Redesigning a nanobody against a Methanoregula formicica regulator

The target is a putative transcriptional regulator from Methanoregula formicica with a CopG/Arc/MetJ DNA-binding domain and a metal-binding domain.

Target sequence, possibly a single domain: MGNRLNQWKDGGCNAMKVQQEQRGAMTVIYDYSQKSVWLTLEHVQHRYSGIIRASVRSQMTENLGMVVMLLKGQDDQCASLLEQLKAKKGVRSVNLTVIPPEQ

Starting nanobody, numbered sequentially rather than by an antibody scheme: EVQLAESGGGLVEPGGSLRLSCAASGRISSIYSVGWGRQAPGKQRELVATIYDDGSIYYVDSVKGRFTISRDNAKNTVYLQMNSLKPEDTAVYYCNAVRSLGRSLRLLSWGQGTQVTVSS

All structures and binding effects here are computed predictions, and none has been tested experimentally.

The first trial puts Y32D/S104E/R106K into the nanobody, and predicted binding is greatly reduced. Originally, the binder's Y32 in CDR1 rests against target W38, while S104 in CDR3 hydrogen-bonds to target S58 and R106 grazes the nearby strand. The variant cannot be placed reliably on the target. Losing an aromatic partner for W38 may contribute, and the starting design remains the baseline.

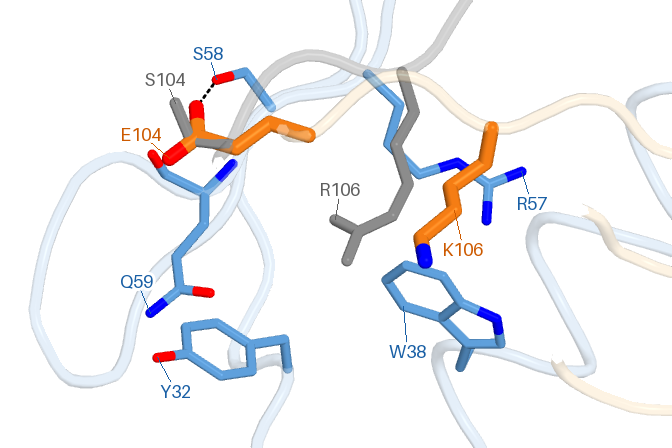
S104E and R106K near target W38, R57 and S58, with old side chains in gray, new ones in orange and target residues in blue. Only one of the repeated predictions is pictured each time, with dashes for its possible hydrogen bonds; the text follows the consensus of the predictions, so the two can differ.

N96H/R106G/L108T, all in CDR3, also sharply reduces predicted binding, leaving no dependable model of the complex. N96 only brushes target H46 and L108 has no steady partner, so little direct contact is at stake. Glycine may loosen the loop, though that is a guess.

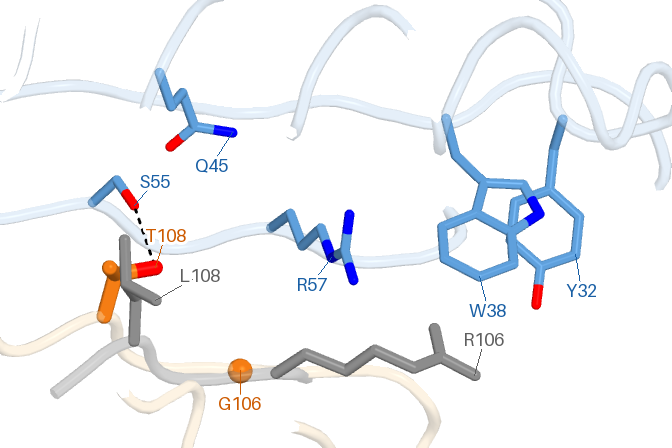
R106G and L108T beside target Q45, S55 and R57.

With R106M/L107T, predicted binding is reduced, though less severely. Both original CDR3 residues sit lightly against the target strand around S55. The variant's placement is uncertain, and such faint contacts do not explain the loss.

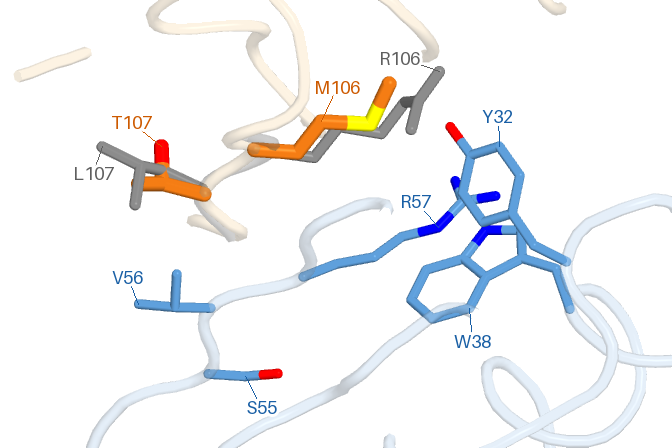
R106M and L107T beside target S55, V56 and R57.

Next comes I31L/D54S, and predicted binding is much reduced. Neither I31 in CDR1 nor D54 in CDR2 touches the target consistently in the baseline, yet the variant has no clear binding position. The contacts offer no reason.

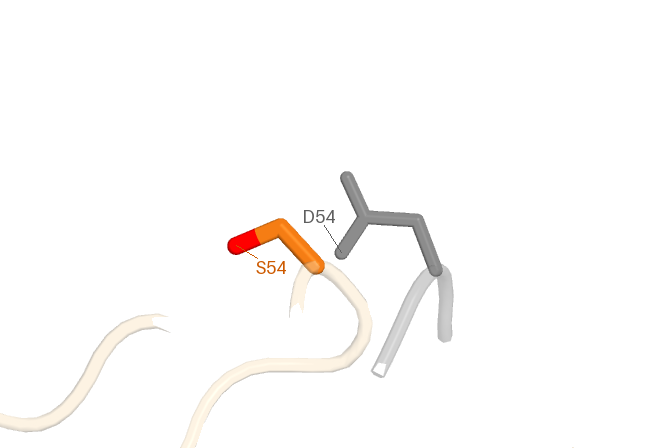
D54S, with no target residue close enough to be drawn.

S33T/Y52D/L108E likewise brings a large reduction in predicted binding, with no trustworthy complex. Of the original residues, only Y52 in CDR2 reaches the target, just touching E42. An aspartate there could be repelled by that glutamate.

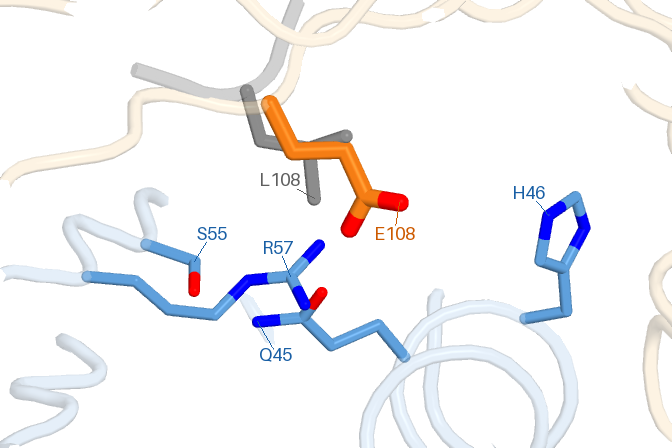
L108E, overlaid on the baseline pose, near target Q45, H46, S55 and R57.

For T50I/Y58R/V98L, predicted binding is again greatly reduced and the orientation unresolved. T50 and V98 make only glancing contacts, but the binder's Y58 in CDR2 lies against L39 and hydrogen-bonds to H43 on a target helix. Arginine probably replaces that flat ring poorly.

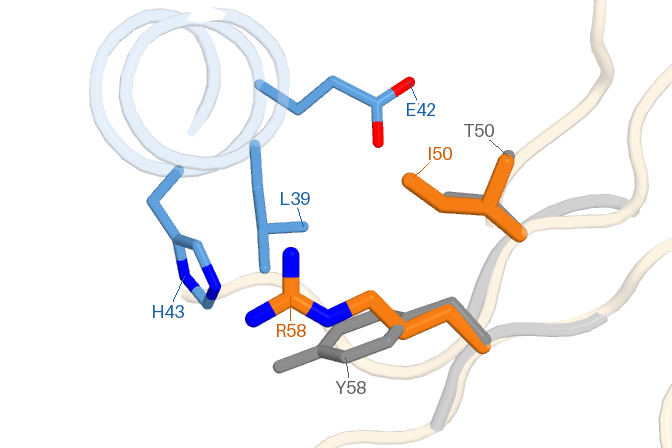
Y58R and T50I, overlaid on the baseline pose, near target L39, E42 and H43.

S104N/R106V improves predicted binding. Asparagine keeps the hydrogen bond to target S58 and adds contact with V56. Valine also settles against V56, which the arginine only skimmed. A compact hydrophobic side chain plausibly suits this spot, although the two substitutions share the credit. The variant becomes the baseline.

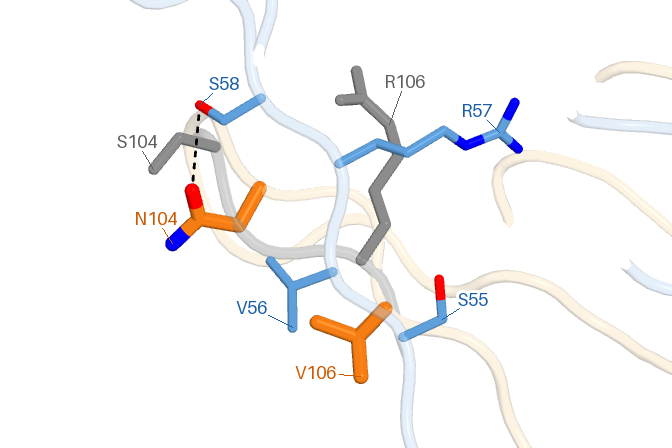
S104N and R106V along target S55 to S58, with the earlier binder overlaid on the variant's pose.

Adding Y58F/R103K reduces predicted binding. Phenylalanine still meets target L39, and lysine in CDR3 keeps the backbone hydrogen bond to target S58. Both substitutions remove hydrogen-bonding capacity, but the preserved contacts leave the loss unexplained.

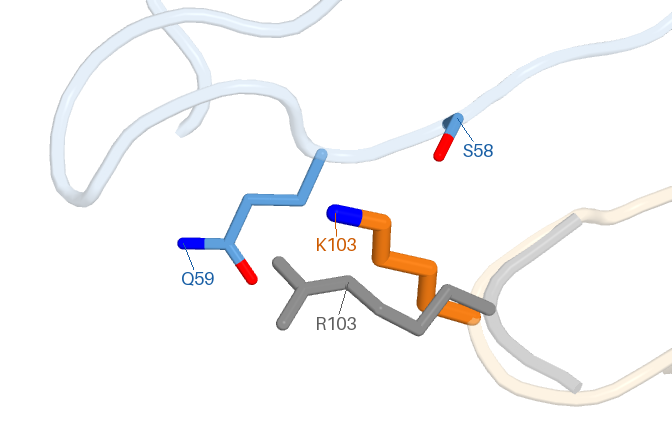
R103K beside target S58 and Q59.

Predicted binding is strongly reduced by Y32D/V106A, and no convincing arrangement emerges. The pair removes the ring lying against target W38 and trims the valine against V56, so it probably costs hydrophobic contact at both sites. Y32D has now fared badly twice, though never alone.

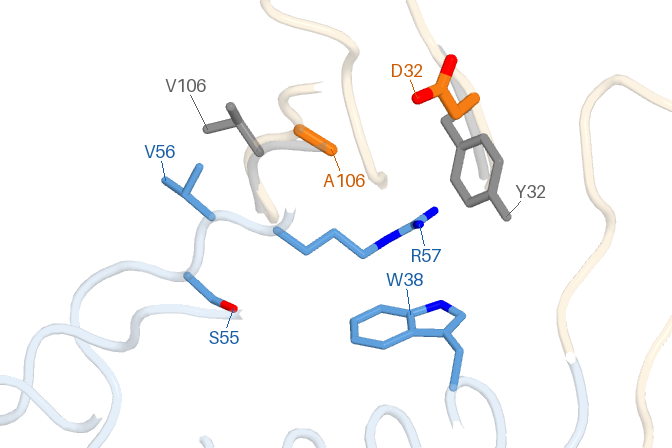
V106A and Y32D near target W38, S55, V56 and R57.

Y52F/Y58R/N96F leaves predicted binding greatly reduced too, with the nanobody's position in doubt. In this baseline Y52 hydrogen-bonds to target E42, which phenylalanine cannot do without a hydroxyl. The variant also gives up the ring against L39 and adds bulk at position 96, close to target Q45 and H46. Any of these could matter.

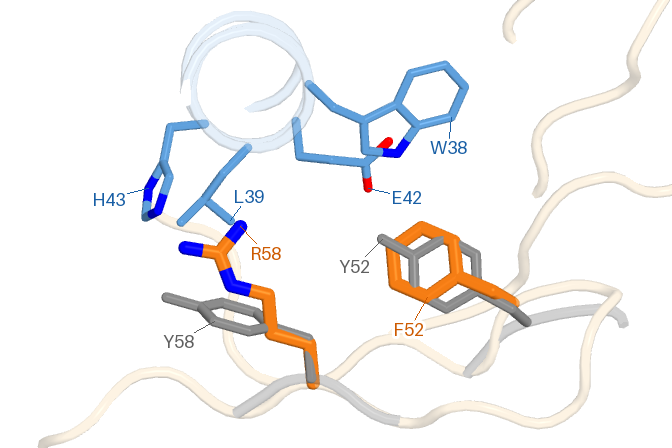
Y52F and Y58R, overlaid on the baseline pose, near target W38, L39, E42 and H43.

With I28T/S33Q/V98W, predicted binding is improved. In CDR3, V98 hardly reached the target, whereas tryptophan spreads across W38, S55 and R57, apparently bridging helix and strand with its broad ring. In CDR1, the longer glutamine forms a hydrogen bond to target E42 that serine did not. Position 28 stays out of contact.

The surroundings shift as well. The binder's T50 gains a hydrogen bond to E42 and its Y58 gains contact with H43. Meanwhile L47 loses contact with E42, L107 with Q45, and R103 its backbone bond to S58. All three substitutions join the baseline.

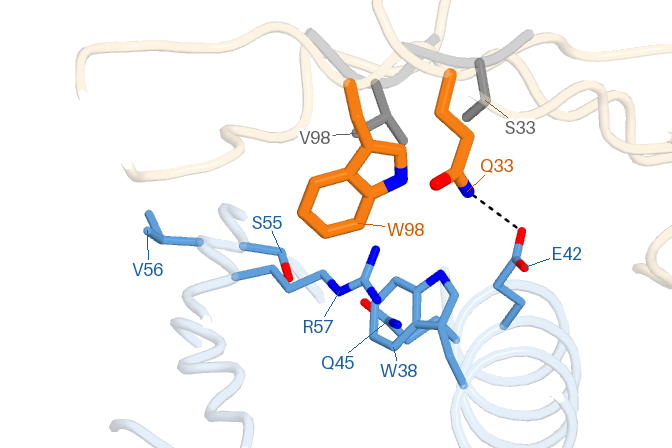
V98W and S33Q among target W38, E42, S55 and R57.

T50K/W98L greatly reduces predicted binding and yields no reliable complex. It replaces a hydrogen-bond donor to target E42 with a long, charged side chain and shrinks the tryptophan. Leucine probably cannot span the same surface, but the lysine may be just as responsible.

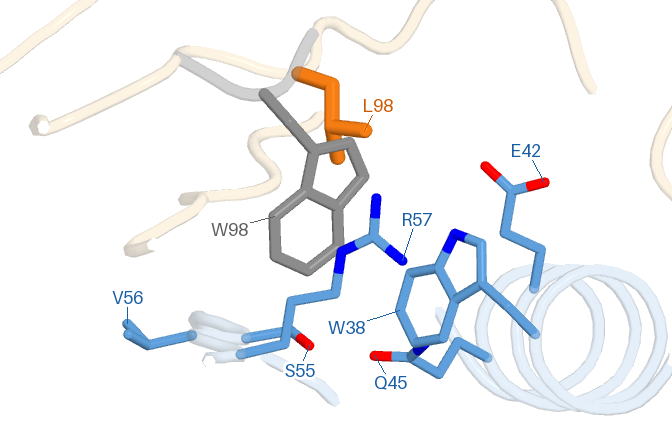
W98L facing target W38, S55 and R57.

Restoring two original serines with Q33S/N104S reduces predicted binding. S33 no longer reaches target E42, and T50 loses its bond to that glutamate too. S104 still bonds to target S58 but drops the contact with V56. This suggests that the longer amides are useful as a pair, without showing which matters more.

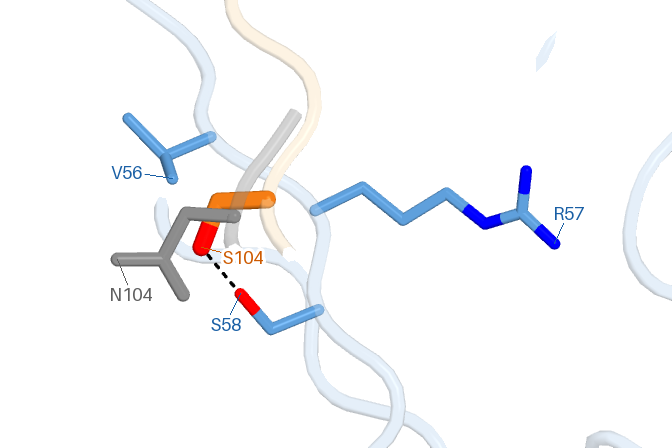
N104S beside target V56, R57 and S58.

After S56Q/W98N/L105W, predicted binding is far below the baseline and the binding mode is unclear. The binder's S56 has no steady contact, while L105 in CDR3 pairs its backbone with target R57 and lies against that residue. Asparagine at 98 sacrifices the broad ring, a plausible cause, so the trial says little about tryptophan at 105.

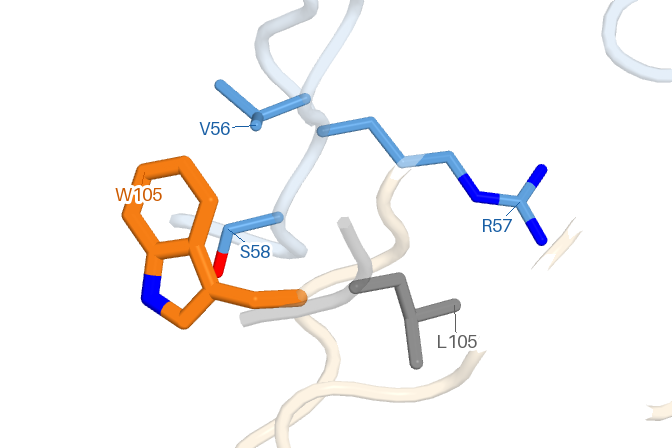
L105W next to target V56, R57 and S58.

Q33K/Y58V/N104D also reduces predicted binding substantially, and the model finds no secure fit. It alters three working contacts at once: Q33 with target E42, Y58 with L39 and H43, and N104 with V56 and S58. Valine is probably too short to replace tyrosine, and the two new charges may be poor substitutes for neutral amides.

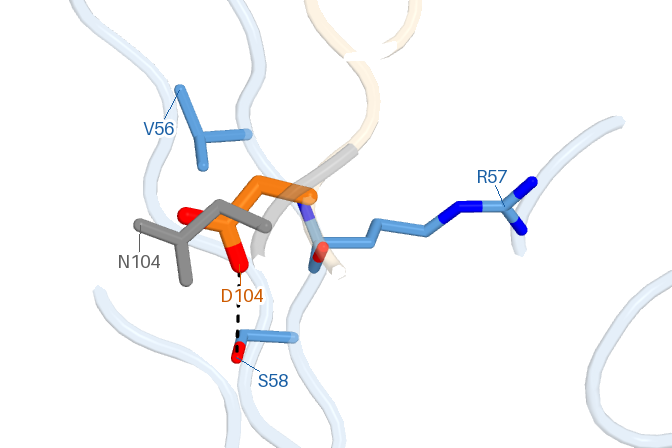
N104D next to target V56, R57 and S58.

The CDR3 pair L101V/L105Y gives improved predicted binding. Position 101 has no steady contact before or after, and Y105 keeps both the backbone pairing and the packing with target R57. An aromatic ring can lie favorably against arginine, which may help, but the unchanged contacts do not establish a cause. Both substitutions are carried into the baseline.

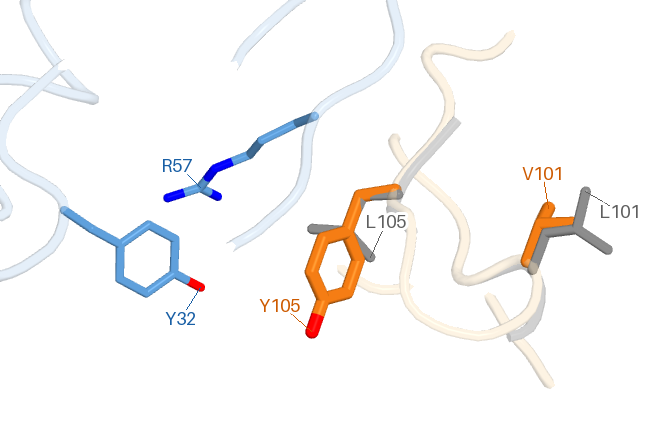
L105Y and L101V near the target's Y32 and R57.

T50K/N96E greatly reduces predicted binding. Lysine turns the hydrogen bond with target E42 into a salt bridge, and E96 hydrogen-bonds to H46, which asparagine only brushed. However, E96 also puts a negative charge close to E42. Elsewhere V106 regains contact with V56, but Q33 loses its bond to E42, L47 its contact with H43, and W98 its contact with Q45. Repulsion and disturbed neighbors seem to outweigh the new bonds.

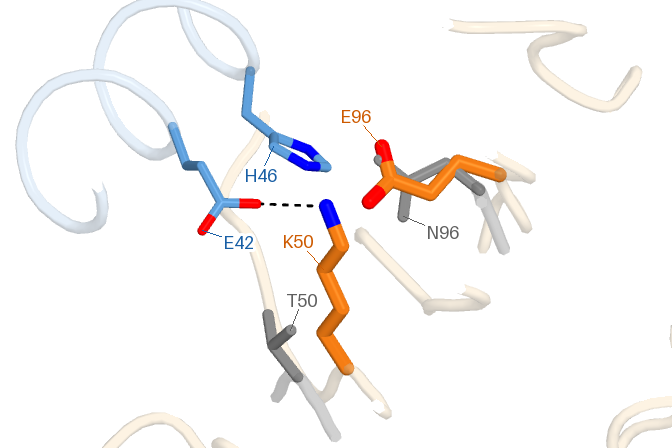
N96E and T50K beside target E42 and H46.

The best design overall is the baseline carrying I28T/S33Q/V98W/L101V/S104N/L105Y/R106V. Its predicted binding is greatly improved over the start, and its interface is modeled with confidence.

Final nanobody: EVQLAESGGGLVEPGGSLRLSCAASGRTSSIYQVGWGRQAPGKQRELVATIYDDGSIYYVDSVKGRFTISRDNAKNTVYLQMNSLKPEDTAVYYCNAWRSVGRNYVLLSWGQGTQVTVSS

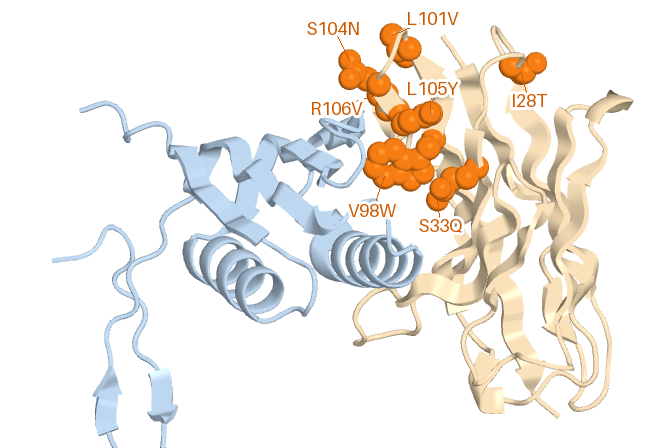
The whole final complex, with the target in pale blue, the binder in pale orange and side chains that differ from the start as orange spheres.

The predictions favor a binder that holds both the target's helical face and the strand beside it. At target E42, they favor neutral hydrogen-bond donors, supplied by the binder's Q33, T50 and Y52. Its Y58 covers L39 and H43, and its D54 forms a salt bridge with K35 in the final model. Framework residues Q44, R45, L47 and W110 extend the contact over target H43, H46, R47 and S49.

In CDR3, they favor a large aromatic at 98, reaching target W38, Q45, S55 and R57. Along the strand, the preferred combination is asparagine at 104 for V56 and S58, tyrosine at 105 against R57, and valine at 106, with the backbones of Y105 and L107 bonding to R57 and S55.

The predictions disfavor replacing the binder's tyrosines at 32, 52 and 58, shrinking W98, and introducing either acids or lysines around target E42, even when a salt bridge forms. Because every trial changes several residues together, these preferences are firmer for combinations than for any single substitution.